The target was the UPF0102 protein ENL23_02985, from unclassified Candidatus Bipolaricaulota.

Target sequence: MNRRERIGKEGERAACEYLHKEGYSLIERNWRCPFGEIDIIARDGDTLAFVEVKRRSRSGYGGAEGALTLHKQRRIVAAARMYLSQVESDLPVRFDLVAIEKGRLSLFKSAFELEDRCTPTL

Starting minibinder sequence: MSKKELKEKNKKGMKEFAKKYAKSEEDYKLAEKLIDYFEKKGLLDSPENLVTFMLIFMLLIEQ

Predicted structure:
């Protein structure tokens, strides 16, 4: 496991502990498919939350490594849809963010939504 | 409809959708990879998963 992966796993572990204190129940960590990944899948009451864990750089909020790009959001949503196709769940879904800055964790519920474009037709 | 026939119908629908909306050869290759993944996960025998495929494919080809 390289240094970047180890740091990522420590941040995810801290986020899980933080979410537990916030009342979430952990379902899965590091769910992957070839098209995207989800850091944490958890329940917040009757809501199924797909949680991204992001570390901020010392150079500030808007650093490229700290920003959650539209591309990244699309891959998270795609991975979530793939997950839902493989499990049966009728719970409302939400996309949350846990930001880590200098060891401090912040939770942003409903951090993004990717609006569907017009329903495609065949 | 047999399970085999349903799988082939869904697979055909996925390919037709990809043909209609792909903007590049890379998009076509993505669709093939996505269809293969659906097949490996046993997701081809449910009509709902054709819609799921469409939504995922459009998300992944959007810039």
């Amino acid at each position: 496991m390289n240094r970047r992966e180890r740091i990522g796993k420590e941040g995810e572990r801290a986020a899980c502990e933080y979410l537990h204190k916030e009342g979430y129940s952990l379902i899965e960590r590091n769910w992957r498919c070839p098209f995207g990944e989800i850091d944490i899948i958890a329940r917040d009451g009757d809501t199924l939350a797909f949680v991204e864990v992001k570390r901020r750089s010392r150079s500030g909020y808007g650093g490229a490594e700290g920003a959650l790009t539209l591309h990244k959001q699309r891959r998270i949503v795609a991975a979530a849809r793939m997950y839902l196709s493989q499990v049966e769940s009728d719970l409302p879904v939400r996309f949350d963010l846990v930001a880590i800055e200098k060891g401090r964790l912040s939770l942003f519920k409903s951090a993004f939504e990717l609006e569907d474009r017009c329903t495609p037709t065949l | 409809m047999s399970k085999k026939e349903l799988k082939e119908k869904n697979k055909k629908g996925m390919k037709e959708f990809a043909k209609k909306y792909a903007k590049s050869e890379e998009d076509y290759k993505l669709a093939e990879k996505l269809i293969d993944y659906f097949e490996k996960k046993g997701l081809l025998d449910s009509p709902e998963n054709l819609v799921t495929f469409m939504l995922i494919f459009m998300l992944l080809i959007e810039q």

All structures and binding effects here were computed rather than measured, and may be mistaken.

## Round 1: N49M

Once N49M was introduced, the binder was predicted to be far weaker than the start. N49, in helix 3, had only grazed the target's S85, yet with methionine no reliable complex emerged. That faint contact did not explain so large a loss, and the swap was dropped.

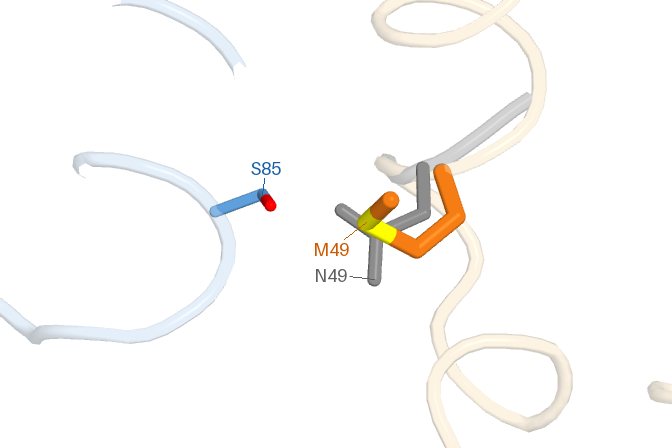
N49M overlaid on the earlier pose near target S85, with the old side chain gray, the new one orange and target residues blue. The close-ups each come from a single predicted structure, whose polar contacts are dashed; the text goes by what most predictions agree on, which may be fewer bonds.

## Round 2: F38Y, K41Q, L59I

Introduced together, F38Y, K41Q and L59I were a large setback for predicted binding. The original residues had rested against the target's M82, Q86 and V77, respectively, and the variant could not be placed with confidence. A hydroxyl beside the nonpolar M82 may have been costly, but no swap could be singled out.

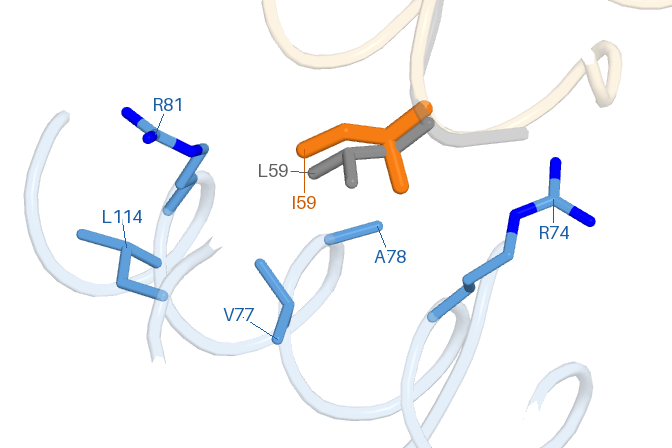
L59I among target R74, V77, A78 and R81.

## Round 3: L60V

Following L60V, the binder was expected to bind far less tightly. L60, in helix 3, had nestled against the target's F35 and A78, whereas the valine variant had no clear binding position. Valine is also hydrophobic, but shorter and less suited to helices, so leucine's reach and shape probably mattered.

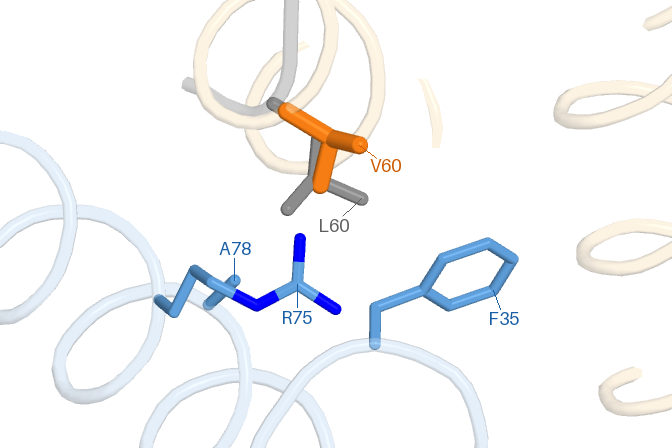
L60V beside target F35, R75 and A78.

## Round 4: L55Q

Once L55Q was introduced, the design became a tighter binder in the prediction. In helix 3, L55 had simply leaned on the target's R81. Glutamine kept that packing and added a hydrogen bond, which plausibly suited an arginine, with its nonpolar stem and polar tip. L55Q was carried forward in the running best.

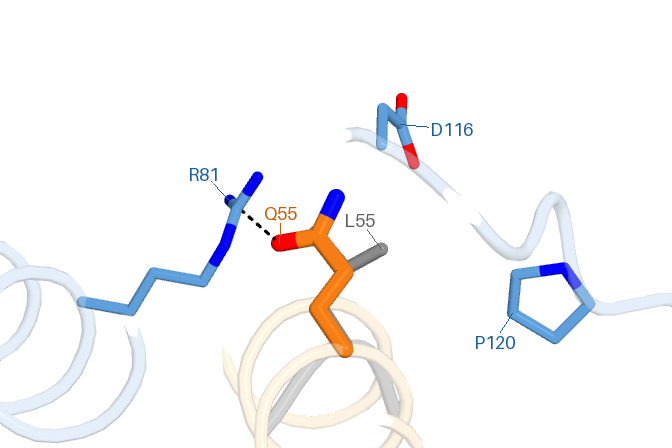
L55Q with target R81, D116 and P120.

## Round 5: L43R, L59H

Introduced into this binder, L43R and L59H were a major setback for modelled binding. The binder's loop residue L43 had touched target S85 and Q86, while L59 had covered target R74, V77 and A78. No dependable complex remained, perhaps because charged or polar side chains could not reproduce the leucines' packing.

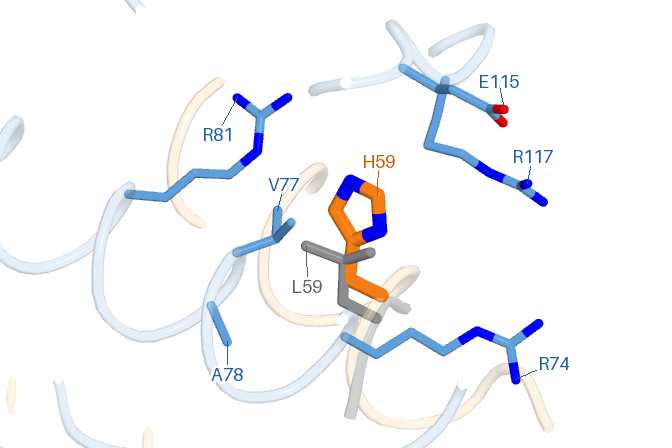
L59H near target R74, V77, A78 and R81.

## Round 6: K33E, Y37A, I56K

Following K33E, Y37A and I56K, the binder was predicted to hold the target much less tightly, and its placement became uncertain. In helix 2, K33 had met target F35, and Y37 had spanned target C33, P34, F35 and M82. In helix 3, I56 had lain against target R81 and M82. Removing a broad ring and putting a positive charge beside arginine were both plausible causes.

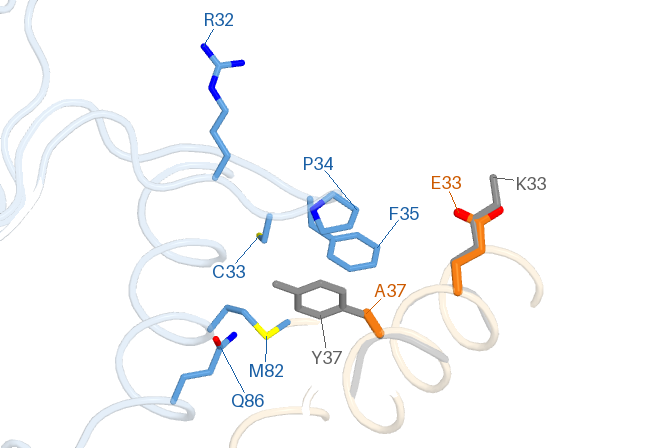
Y37A and K33E overlaid on the earlier pose, with target C33, P34, F35 and M82.

## Round 7: L34V, E62A

With L34V and E62A in place, the binder became tighter in the model, and both swaps joined the running best. V34 in helix 2 still touched target F35, and A62 in the tail still touched target R74.

The changes lay around them. The binder's L30, K33 and Y37 left target F35, its I56 gained that contact, and its K33 moved onto target P34. This repacking may have supplied the gain, though neither swap was tested alone.

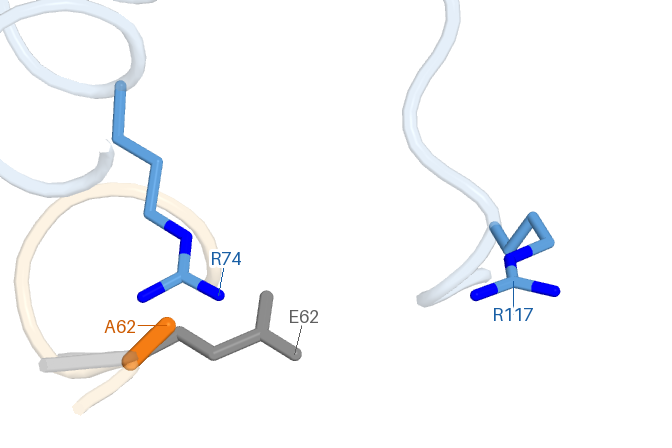
E62A beside target R74 and R117.

## Round 8: M58F

Introduced on its own, M58F was a setback for predicted binding. Neither methionine nor phenylalanine at this helix 3 position made a lasting contact with the target, so the contacts left the loss unexplained.

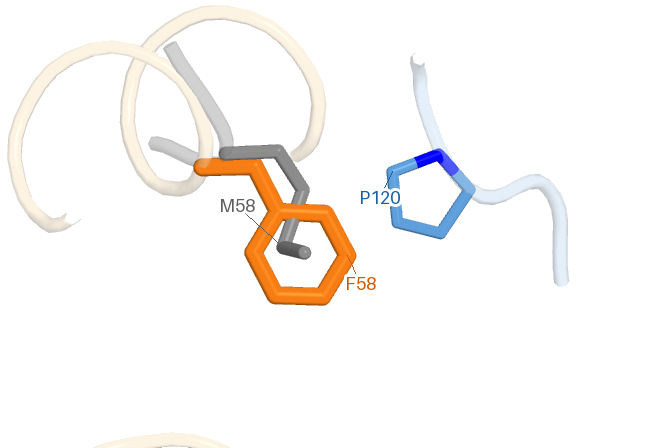
M58F with target P120.

## Round 9: K33F, Y37E

Following K33F and Y37E, the binder was expected to bind far more weakly, with no trustworthy bound arrangement. Its K33 had rested on target P34, and its Y37 on target C33, P34 and M82. Glutamate was probably a poor substitute for an aromatic ring on that nonpolar patch, although K33F may have contributed.

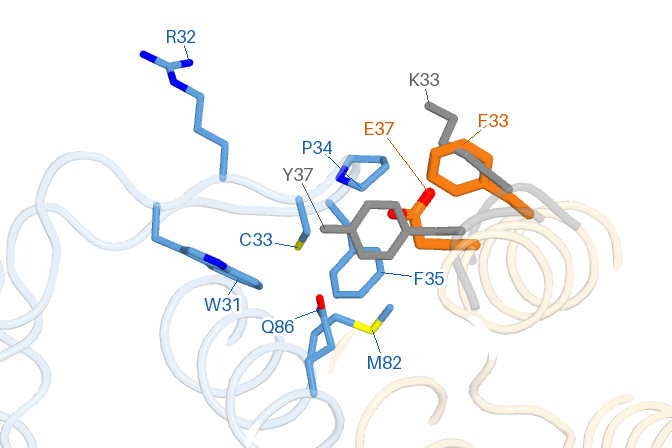
Y37E and K33F near target C33, P34, F35 and M82.

## Round 10: F38L, Q63S

Once F38L and Q63S were introduced, the binder became far weaker by prediction. L38 kept the helix 2 contact with target M82. The terminal Q63 had hydrogen-bonded through its backbone to target R74, whereas S63 only brushed target H71 and R74. A looser tail or a poorer fit on M82 may have outweighed a new hydrogen bond from binder Y37 to target Q86.

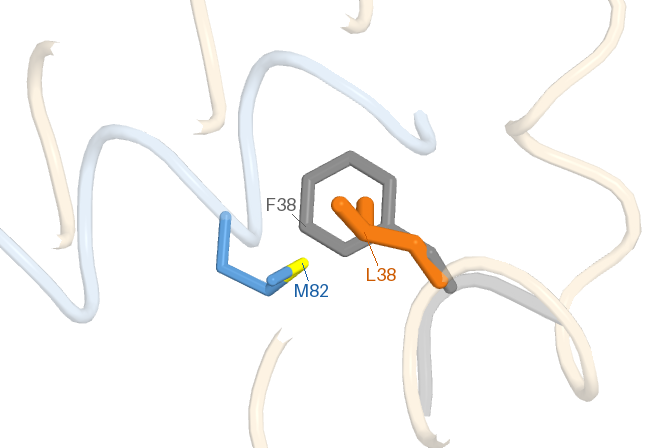
F38L beside target M82.

## Round 11: L60E, Q63E

Introduced as a pair, L60E and Q63E were a severe setback for computed binding. L60 had packed against target F35 and A78, and the Q63 backbone had bonded to target R74, but the variant found no convincing position. Although the nearby target arginines might attract glutamate, burying a charge at position 60 was likely costly.

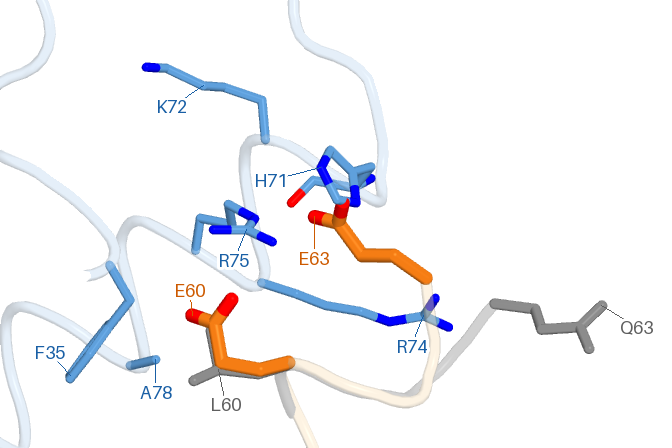
L60E and Q63E overlaid on the earlier pose, with target F35, R74, R75 and A78.

## Round 12: V34I, F38M, Q55E

Following V34I, F38M and Q55E, the binder was predicted to bind about as tightly as the running best. I34 and M38 preserved the contacts with target F35 and M82. E55 replaced the hydrogen bond to target R81 with a salt bridge, and binder Y37 gained a hydrogen bond to target Q86. The swaps may have been neutral or may have cancelled out, and the set was not kept.

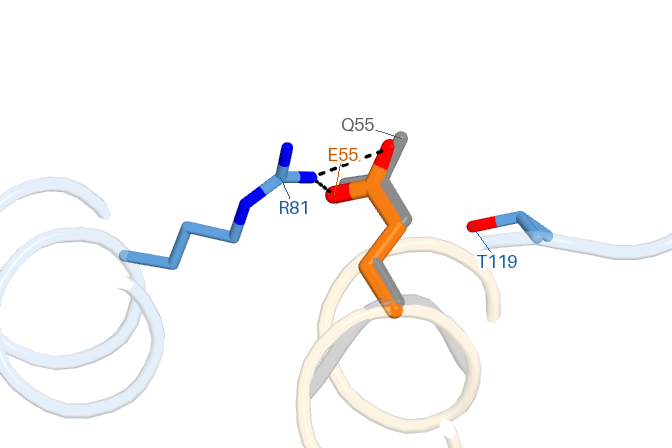
Q55E with target R81 and T119.

## Round 13: K33A, Q55E

Once K33A and Q55E were made, the modelled binder became weaker. E55 formed salt bridges with target R81 and R117, but A33 scarcely reached target P34, where lysine had packed. The lost packing may have dominated, since exposed salt bridges often do little more than repay the cost of shedding water.

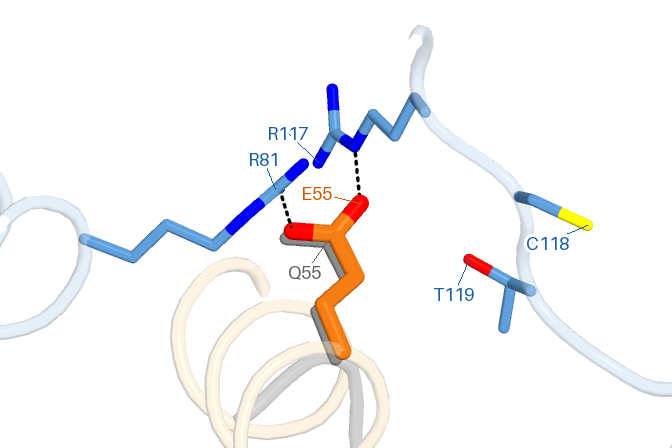
Q55E among target R81, R117, C118 and T119.

## Round 14: Y21E, L43F, Q63A

Introduced into the running best, Y21E, L43F and Q63A were a large setback for predicted binding. Position 21 in helix 1 lost its faint touch on target T121, while F43 settled against target M82 and Q86. A63 lay against target H71 and R74, and the backbone bond to R74 passed to binder A62. However, binder I56 and L59 lost target A78 and R74, respectively, suggesting that the new contacts came at the expense of helix 3.

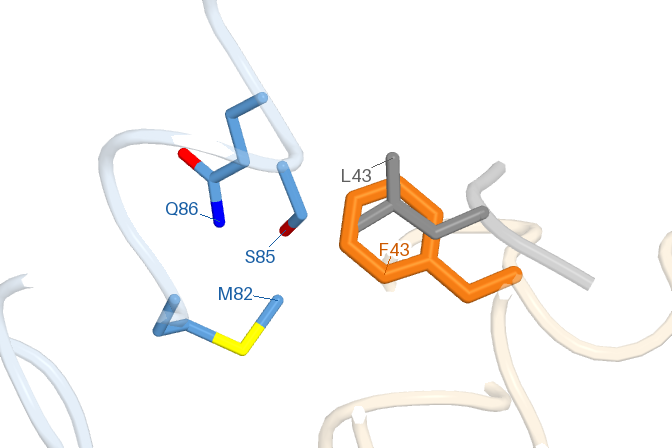
L43F beside target M82, S85 and Q86.

## Round 15: L59T, L60Y

Following L59T and L60Y, the binder was expected to grip far less tightly and could not be reliably positioned. The leucines had together covered target F35, R74, V77 and A78. Threonine may have been too short and polar for that surface, or tyrosine too bulky.

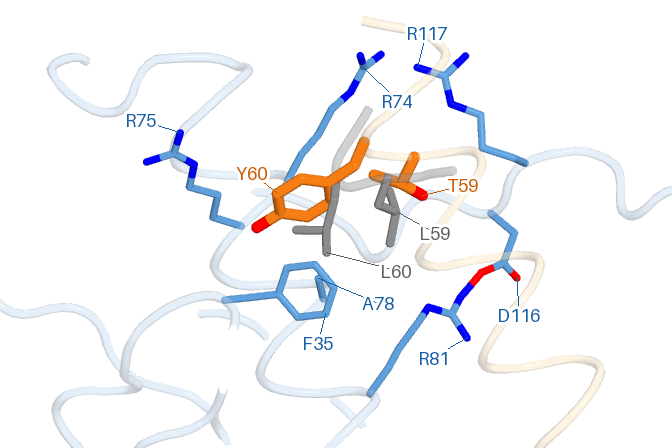
L59T and L60Y near target F35, R74, R75 and A78.

## Round 16: F17W, L59F

Once F17W and L59F were introduced, the binder was computed to be much weaker. F17 in helix 1 had sat on target P120, and L59 on target R74, V77 and A78. Both swaps added hydrophobic bulk, yet no well-defined complex resulted, possibly because of crowding.

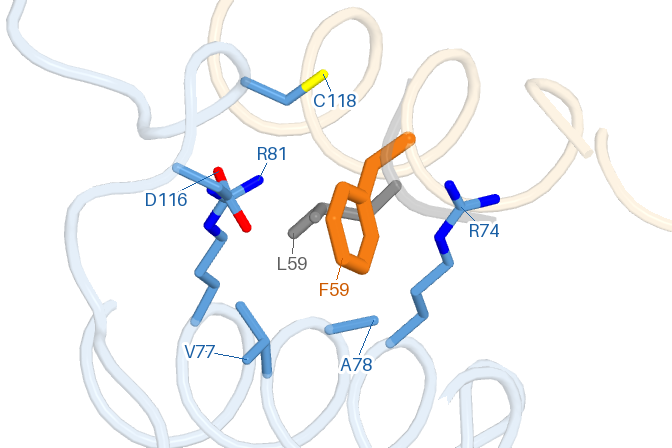
L59F among target R74, V77, A78 and C118.

## Round 17: F17H, Y21I, L30M

Introduced together, F17H, Y21I and L30M were a setback for modelled binding. Positions 17 and 21 lost their packing on target P120 and light touch on target T121, respectively. Binder M30 now skimmed target F35 and binder M58 reached target C118, but these gains apparently did not make up for the helix 1 contacts.

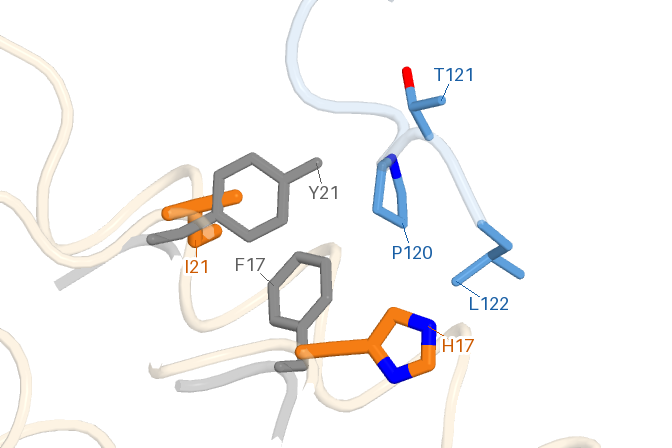
F17H and Y21I with target P120, T121 and L122.

## Round 18: K20L, Y37F

Following K20L and Y37F, the binder was predicted to bind far less tightly. F37 retained the ring's contacts with target C33, P34 and M82. However, position 20 in helix 1 no longer grazed target T121 and L122, and binder K33 slipped off target P34. The tyrosine hydroxyl may have mattered, but these modest changes did not fully explain the loss.

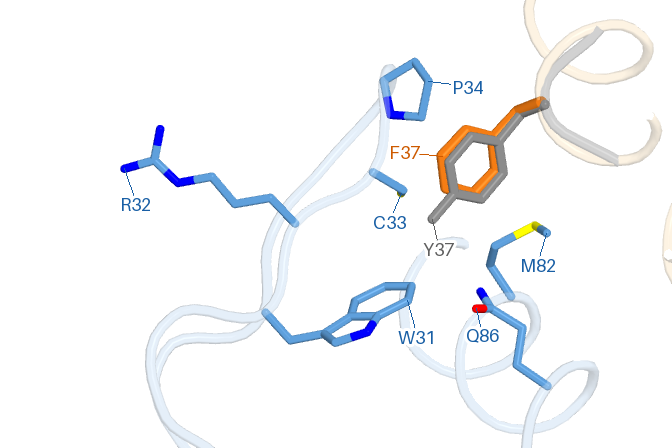
Y37F near target C33, P34, M82 and Q86.

## Round 19: K33I, F38M, Q63N

Once K33I, F38M and Q63N were introduced, the binder became tighter in the prediction, and all three were kept. I33 and M38 maintained the packing on target P34 and M82, while N63 gave up the backbone bond and only brushed target R74. Isoleucine may have suited the nonpolar proline better than lysine did, though no swap was isolated. Binder Y37 also gained a hydrogen bond to target Q86, but that bond had appeared in rounds 10 and 12 without a net benefit.

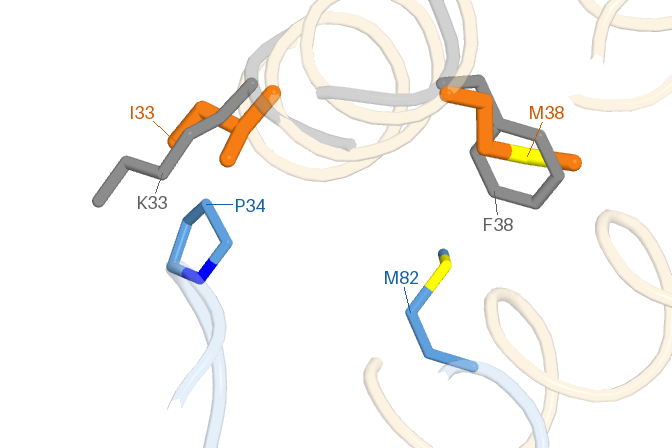
K33I and F38M beside target P34 and M82.

## What the target wanted

The best design came from round 19 and carried K33I, L34V, F38M, L55Q, E62A and Q63N. It was predicted to bind far better than the start, with a confidently modelled interface.

Final sequence: MSKKELKEKNKKGMKEFAKKYAKSEEDYKLAEIVIDYMEKKGLLDSPENLVTFMQIFMLLIAN

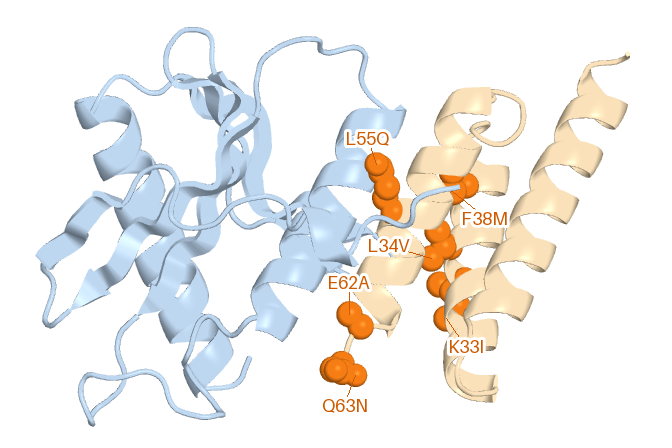
The final complex, with the target pale blue, the binder pale orange and side chains that differ from the start as orange spheres.

The predictions favored closely fitting aliphatic side chains on helix 3, where I56, L59 and L60 covered the target surface around F35, V77, A78 and M82. Every variant that altered them fared far worse, although only L60V was tested alone. Beside them, glutamine at position 55, able to both pack and hydrogen-bond with target R81, gave the only gain traceable to one swap. Variants with glutamate there showed no advantage.

On helix 2, the predictions favored tyrosine at position 37, across target C33, P34, M82 and Q86, with medium-sized nonpolar residues at positions 33, 34 and 38 facing target P34, F35 and M82. They also favored keeping binder F17 on target P120 and binder L43 by target S85 and Q86, though all this evidence came from combined swaps. The changes to avoid were charges on the nonpolar patches, shorter or bulkier replacements for the helix 3 leucines at 59 and 60, and new edge contacts gained at the cost of central packing.